The target is a bacterial polymer-forming cytoskeletal protein. Its site is a group of β-strands and their adjoining loops near the start of the chain.

Target sequence: MLMRKDKLKADDIVGMLGNGTTFEGVLKFTGTVRIDGVFTGEVDADGVVIIGDTAKVNAQIHADTIIIHGEMHGEVHADKSLQLKAGGKLFGNVKTSSLVIENGVIFDGHCQMVREERRPLSAVEPLPQVSGNS

The starting minibinder, 91 residues long: SNWLEMTITMPLDSPRAQARAKELLRDIKEDRFADFDTEVVLEFRDGRVIISFDYDLDAPDYNPELFQENVEAAREVIKELRARAEEAENQ

Predicted structure:
Amino acid sequence: MLMRKDKLKADDIVGMLGNGTTFEGVLKFTGTVRIDGVFTGEVDADGVVIIGDTAKVNAQIHADTIIIHGEMHGEVHADKSLQLKAGGKLFGNVKTSSLVIENGVIFDGHCQMVREERRPLSAVEPLPQVSGNS
Amino acid sequence: SNWLEMTITMPLDSPRAQARAKELLRDIKEDRFADFDTEVVLEFRDGRVIISFDYDLDAPDYNPELFQENVEAAREVIKELRARAEEAENQ
């Protein structure tokens, strides 16, 4: 498949909460969902949550990767990566193994960095060390 | 396979609205979501309105616009439920 910018609009997005929409409740899903509207509640995803630049979110979010272009209030738990994109605003606490902050971000909160390798490396058999974190 | 479970939850702070919630939800479901055993569940529980959607995102008739349209419909249901309950309180 030839990937063009207009064809590559949010690959793997399986749902979208559009601008002008208000949602209060719980989302649970696999894959990628984009939120562009007003969201209050909980998100629990096996995949990616994208907070669009028009979004205003007040929620507890747990996902593999969370990408924030808009305004987010609450707790964020990104197992693999939290990415604060230019213009993004995050007010609240973060738990993640990887935090990426672009230029022009507002982050006001507490961040707990968590390692993907919670167990110590075993001395019984060699394991990969310092190969990128996950 | 890809799936989505969407649960919209709204507290009802008015005792009169709560007393009417099950009746209003039944009427709204029959008016807007007739015969939706697998796509839409509307219930009232513990002072909260719960609207749930389950999607098989690999189904042949699914498309991303369906997700967004149903989010809008659920939001409108909640707004309608609050409006109907508030009108009853003002009468």

The binder's first strand pairs with the target's edge through backbone hydrogen bonds to E24, V26, K28 and T30, while its second helix and a nearby loop lie along target V14 to T21. All structures and binding changes here are computed, reflecting how a model rates each variant's interface, and none is measured.

Each mutant is made from the incumbent, the best design so far, and compared with it. Swaps are always in the binder.

## Mutant 1

Q: Loop residue Y62 hydrogen-bonds to the backbone of target V14, and R75 in the second helix rests on target T21. What do Y62F and R75K do together?

A: The mutant comes out far behind in the prediction, with no reliable placement on the target. Phenylalanine lacks tyrosine's hydroxyl and lysine lacks arginine's broad, flat tip, so either loss could matter.

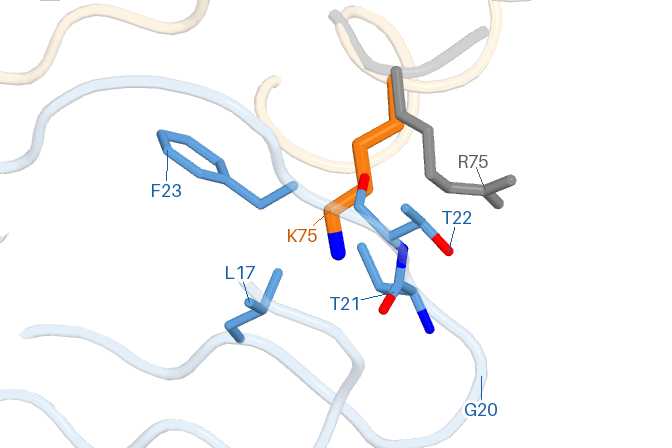
R75K overlaid on the incumbent's pose, with the old side chain gray, the new one orange and target residues, including T21, blue. Each close-up shows one of several predicted models, with close polar atoms joined by dashes; some don't hold up in repeat predictions, and the text doesn't count them.

## Mutant 2

Q: In the second helix, E72 hydrogen-bonds to target T21, which R75 also touches. How do E72D and R75P fare?

A: They come out far behind in the prediction, and the docking is uncertain. Proline probably disrupts the helix, and the shorter aspartate may not reach its partner.

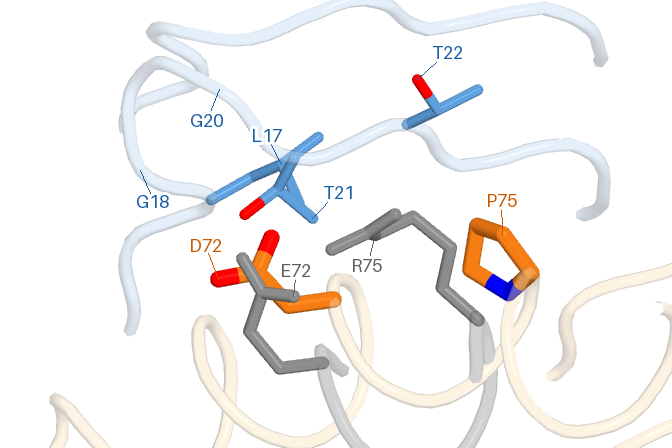
E72D and R75P overlaid on the incumbent's pose near target G20 and T21.

## Mutant 3

Q: What if R75K alone changes the helix's contact with target T21?

A: It comes out behind in the prediction, again without a dependable pose. Positive charge alone apparently cannot replace arginine. The setback is smaller than in mutant 1, suggesting that Y62F adds its own cost there.

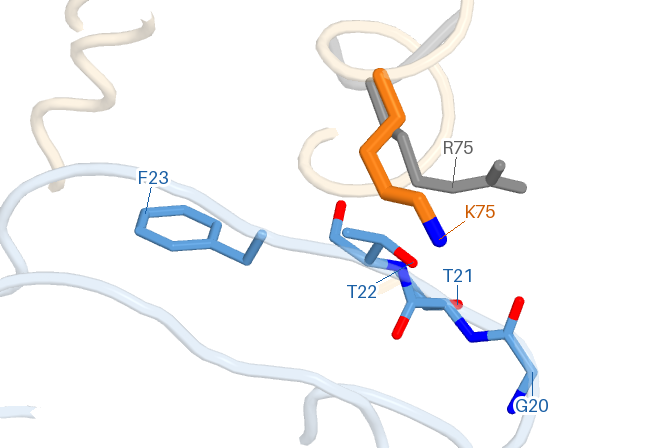
R75K overlaid on the incumbent's pose beside target T21 and F23.

## Mutant 4

Q: Helix residue F67 lies against target G15 and M16, while its neighbour Q68 grazes target M16 and G18. What follows from F67L and Q68R?

A: The prediction puts this mutant far behind and cannot settle where it sits. Leucine may cover the surface less well than a flat ring, though the added charge could also contribute.

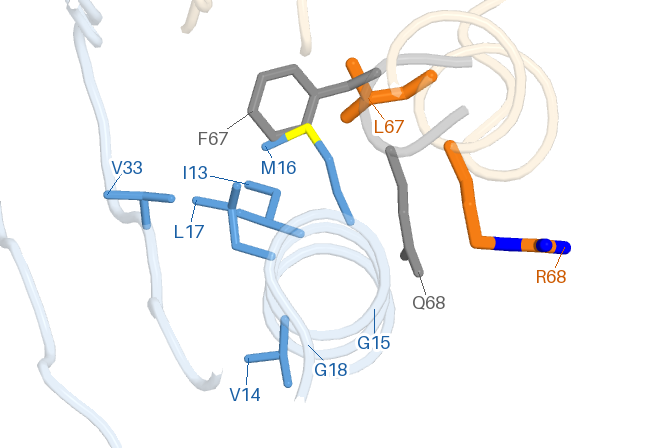
F67L and Q68R near target G15, M16 and G18.

## Mutant 5

Q: On the first strand, W3 packs against target K28, F29 and T30, and M6 against target F23 and L27. Do W3M and M6K help or hurt?

A: The pair comes out far behind in the prediction, leaving no clear binding mode. Plausible causes are the lost aromatic ring and a charge pushed into a nonpolar patch.

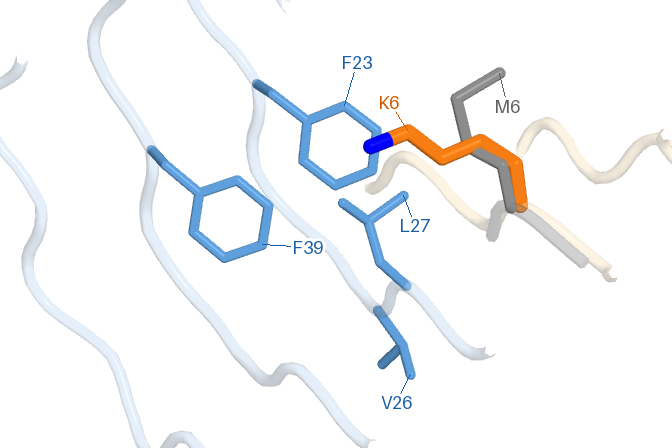
M6K overlaid on the incumbent's pose near target F23 and L27.

## Mutant 6

Q: Strand residue T9 pairs its backbone with target E24, and loop residue D37 has no lasting target contact. What happens with T9Y and D37S?

A: This mutant comes out ahead in the prediction and becomes the incumbent. Y9 keeps the backbone bond and adds packing against target G25 and V26. That extra coverage is the likely benefit, although the swaps are not tested separately.

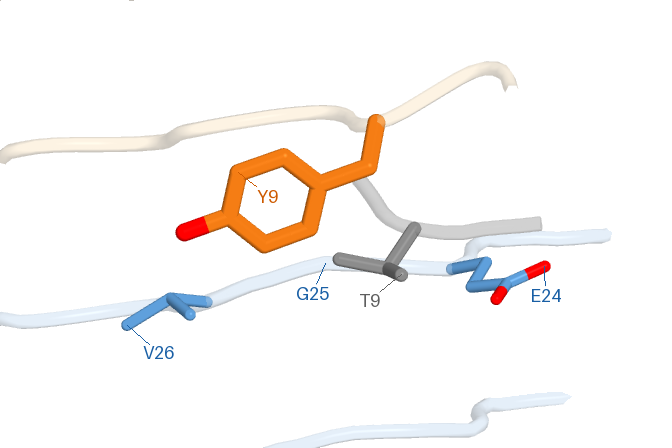
T9Y beside target E24, G25 and V26.

## Mutant 7

Q: V71 in the second helix touches target L17 and F23. How does the larger side chain of V71W do?

A: It falls far behind in the prediction, and no convincing complex forms. Tryptophan suits a hydrophobic patch chemically, but is probably too bulky for this space.

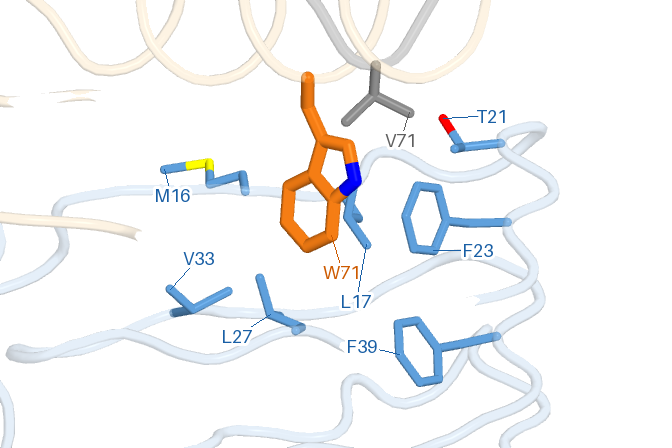
V71W among target L17, F23 and L27.

## Mutant 8

Q: S1 at the binder's tip brushes target T30, while loop residue N63 makes no regular contact. What comes of S1V and N63Q?

A: The mutant comes out behind in the prediction. The binder shifts, yet neither new residue holds on to the target, so the contacts offer little explanation.

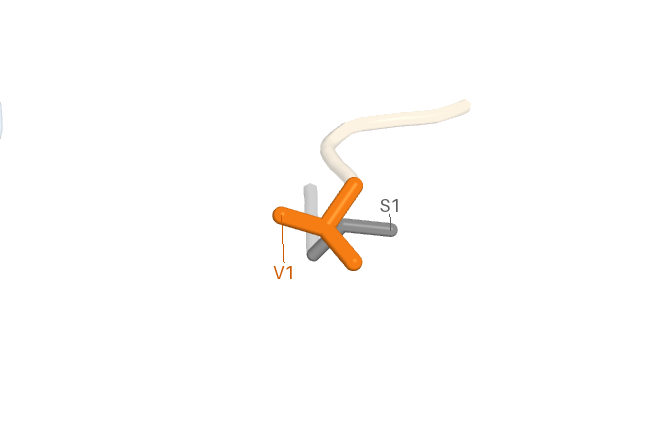
S1V, with no target residue near enough to draw.

## Mutant 9

Q: S1N changes that same tip near target T30, and W3L replaces the ring lying on target K28, F29 and T30. Where does the pair land?

A: Far behind in the prediction, with its position unresolved. As in mutant 5, position 3 loses its aromatic ring, which points to a need for one, though both mutants carry a second swap.

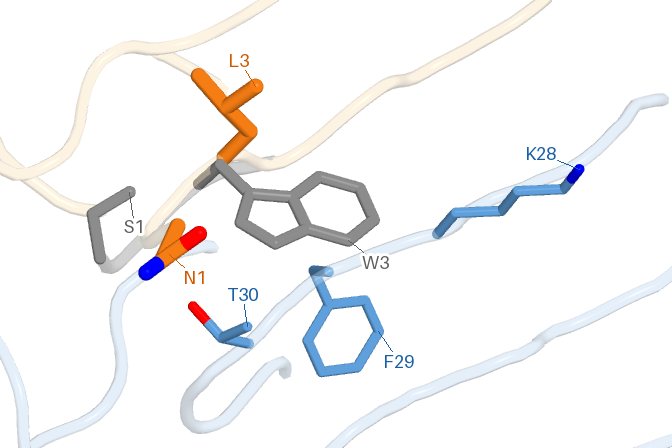
W3L and S1N overlaid on the incumbent's pose near target K28, F29 and T30.

## Mutant 10

Q: Y9 covers target G25 and V26, and E72 now only skims target T21. What do Y9L and E72Y bring?

A: They come out behind in the prediction. L9 keeps the backbone bond and packs against target E24 and G25 but no longer V26, while Y72 finds no steady partner. Leucine's shorter reach may explain part of the loss.

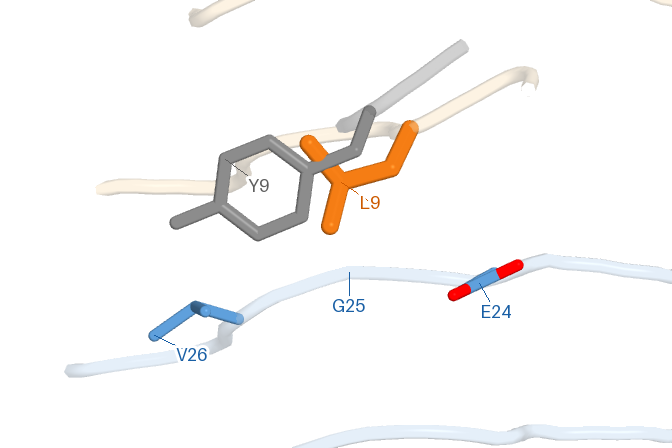
Y9L beside target E24, G25 and V26.

## Mutant 11

Q: P64, at the start of the second helix, sits against target V14. How does P64Q compare?

A: In the prediction it comes out behind. Q64 touches target I13 instead, and a flexible polar side chain may be a poorer match for this nonpolar stretch.

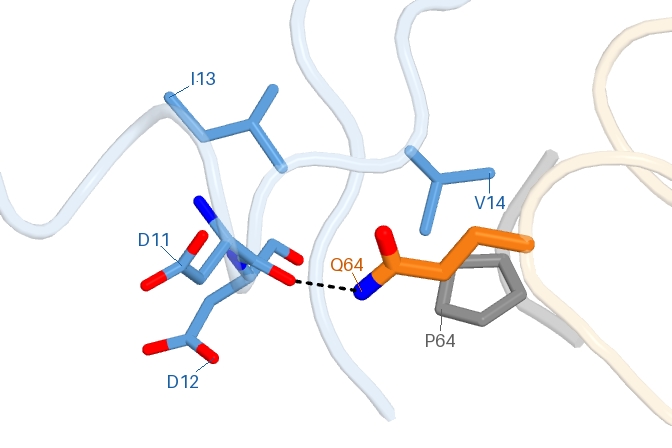
P64Q near target I13 and V14, with the old binder overlaid on the new pose.

## Mutant 12

Q: Strand residues L4 and I8 meet target F29 and F23, respectively. What is the effect of L4Y and I8K?

A: The mutant ends up far behind in the prediction, lacking a trustworthy pose. Tyrosine may crowd one phenylalanine, and lysine would bring a charge against the other.

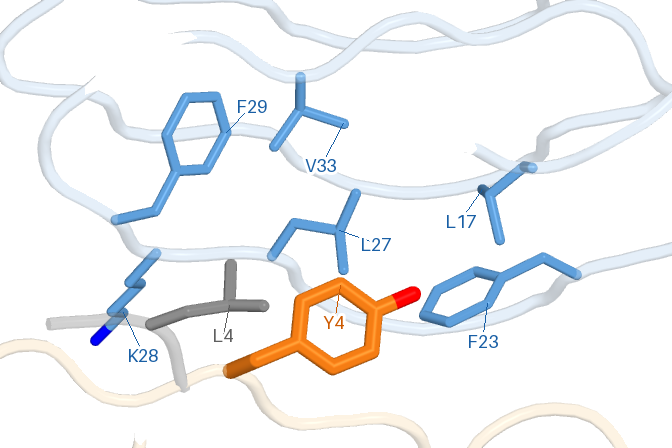
L4Y overlaid on the incumbent's pose near target L27, F29 and V33.

## Mutant 13

Q: In the incumbent, F67 contacts target G15, M16, L17 and L27. What happens when F67H exchanges one ring for another?

A: It comes out far behind in the prediction, and the binder cannot be placed with confidence. Histidine is smaller and more polar. Together with mutant 4, this suggests that the position needs a large nonpolar ring.

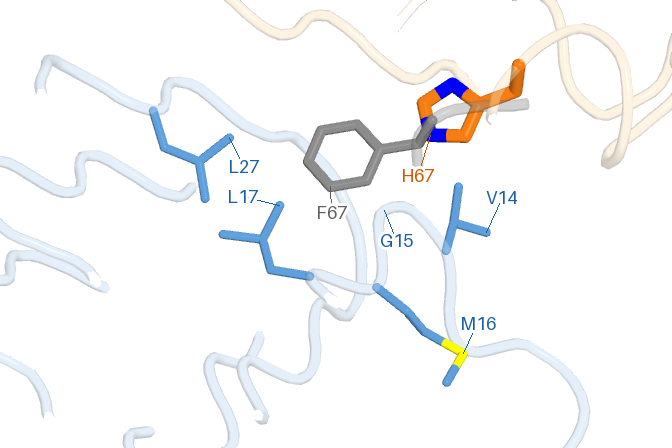
F67H among target G15, M16, L17 and L27.

## Mutant 14

Q: E39 lies in a loop and makes no sustained contact with the target. What does E39P do?

A: It comes out far ahead in the prediction and is carried forward. P39 makes no steady contact either, and binder V71 loses its packing against target L17, so the contacts do not explain the gain. Proline might stiffen the loop and steady the binder's fold.

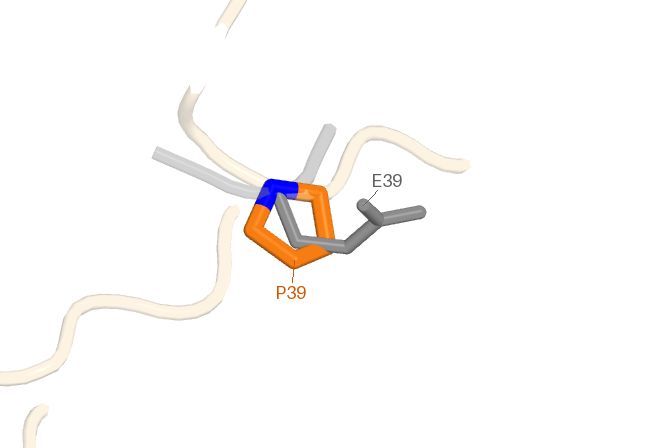
E39P, with no target residue near enough to draw.

## Mutant 15

Q: W3 lies across target K28, F29 and T30, and P64 touches target V14. How do W3F and P64L fare?

A: The pair comes out ahead in the prediction, and both swaps join the incumbent. F3 preserves tryptophan's contacts, while L64 reaches target G15 and M16.

Elsewhere, binder Q68 trades a hydrogen bond to target G18 for packing against M16. Binder R75 bonds to the backbone of target G20, and binder I78 meets target F23. Binder M6 and F67 lose touch with target F23 and L27, respectively. The helix seems to seat better, though neither swap can claim that alone.

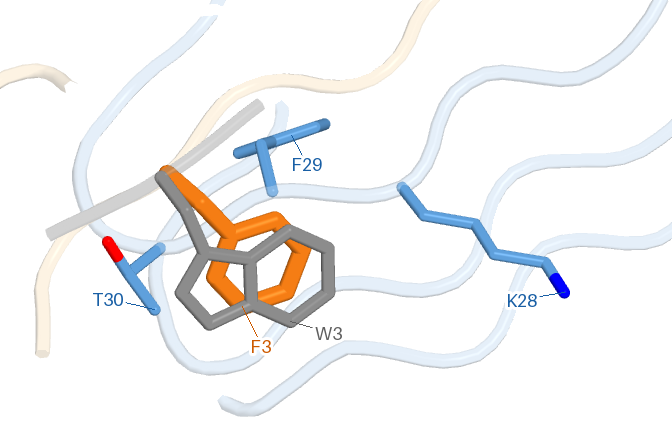
W3F beside target K28, F29 and T30.

## Mutant 16

Q: Y9 spans target E24, G25 and V26, whereas V49 in the third strand has no regular target partner. What about Y9S with V49A?

A: The prediction leaves this mutant far behind, with no settled docking. Serine cannot cover what tyrosine does, and alanine may loosen the binder's own packing.

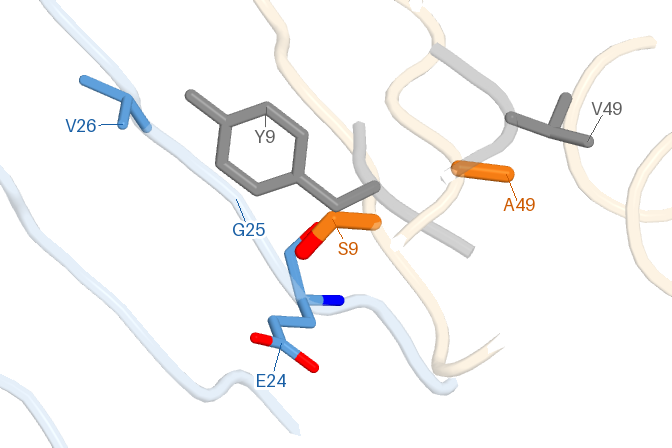
Y9S and V49A overlaid on the incumbent's pose, with target E24, G25 and V26.

## Mutant 17

Q: I8 presses on target F23, and helix residue E86 has no persistent target contact. Where do I8P and E86K leave the design?

A: It comes out far behind in the prediction. P8 only grazes target F23 to G25, and K86 remains unengaged. The binder shifts, gaining some contacts, but its L64 and Q68 leave target M16 and its V71 leaves target F23. Proline probably distorts the pairing strand.

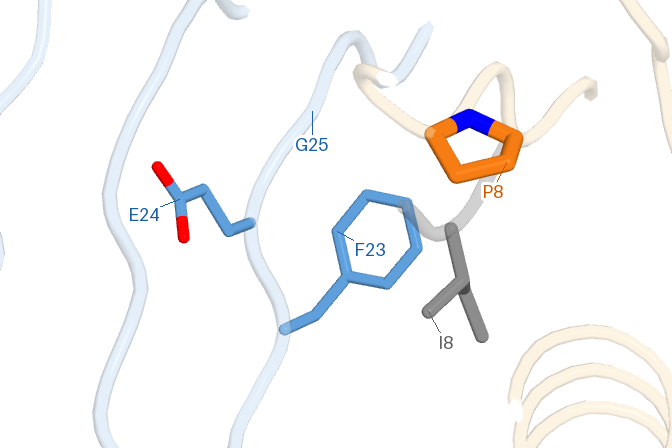
I8P beside target F23, E24 and G25.

## Mutant 18

Q: Neither R26 in the first helix nor D54 in the third strand steadily touches the target. What do the charge reversals R26E and D54R do?

A: The mutant comes out about level in the prediction, so the incumbent stays. Neither new residue engages the target, which probably explains the tolerance.

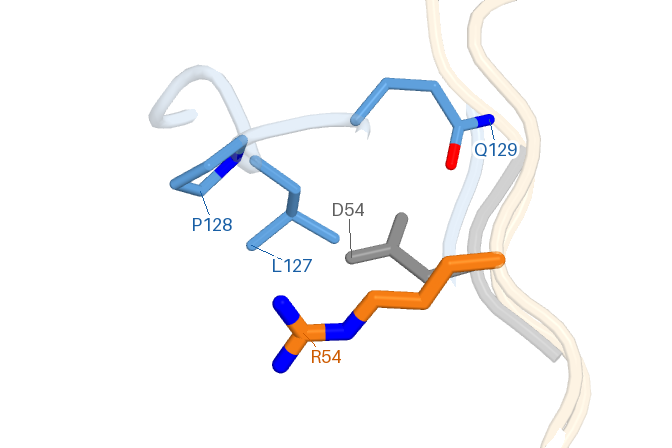
D54R near target L127, P128 and Q129, with the old binder overlaid on the new pose.

## Mutant 19

Q: F3 rests on target K28, F29 and T30, and Q68 on target M16. What results from F3W and Q68L?

A: The prediction is roughly a tie, and neither swap is kept. Both positions retain their contacts, although binder L64 loses target M16. Either ring seems acceptable at position 3, which hints, without proving it, that P64L matters more in mutant 15.

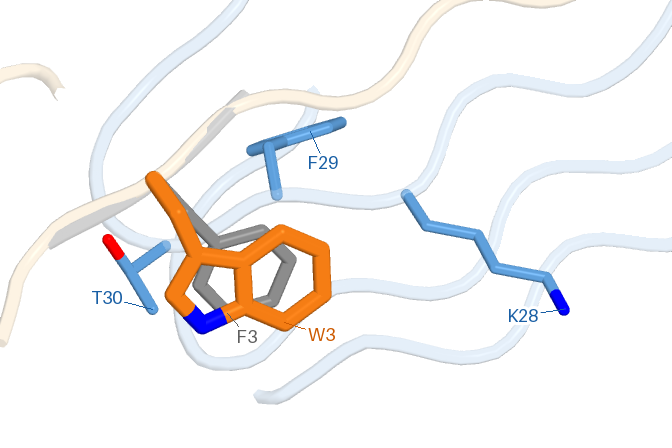
F3W near target K28, F29 and T30, with the old binder overlaid on the new pose.

## What the target wants

The best design is mutant 15, which carries W3F, T9Y, D37S, E39P and P64L. It comes out far ahead of the start in the prediction, with a confidently modelled interface.

Final sequence: SNFLEMTIYMPLDSPRAQARAKELLRDIKEDRFADFSTPVVLEFRDGRVIISFDYDLDAPDYNLELFQENVEAAREVIKELRARAEEAENQ

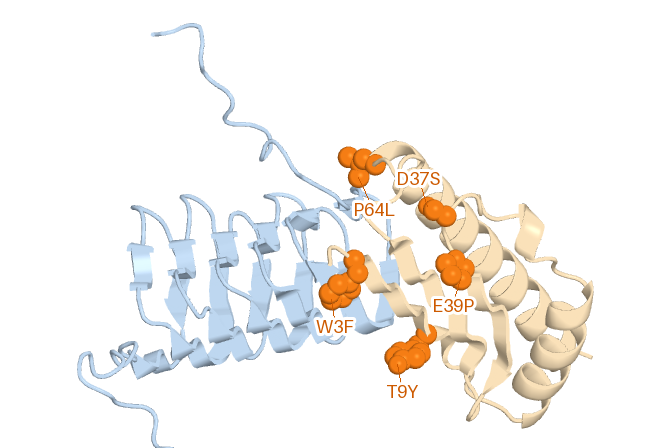
The final complex, with the target pale blue, the binder pale orange and side chains that differ from the start as orange spheres.

The predictions favor an unbroken binder strand paired with the target edge from E24 to T30. Along it, they prefer phenylalanine or tryptophan at position 3, tyrosine at 9, and nonpolar side chains at 4, 6 and 8 to meet target F29, L27 and F23.

On the second helix, they favor a nonpolar residue at 64, phenylalanine at 67 over target G15 to L17, a compact hydrophobe at 71, and arginine at 75 by target G20 and F23. In the binder's loops, the hydroxyl of Y62 appears worth keeping, and proline at 39 helps without any steady target contact.

The predictions argue against proline within the pairing strand or mid-helix, charged or polar groups facing the nonpolar patch, extra bulk at 71, and small replacements for the aromatic rings. Several of these lessons rest on paired swaps, so they are less certain than those from single swaps.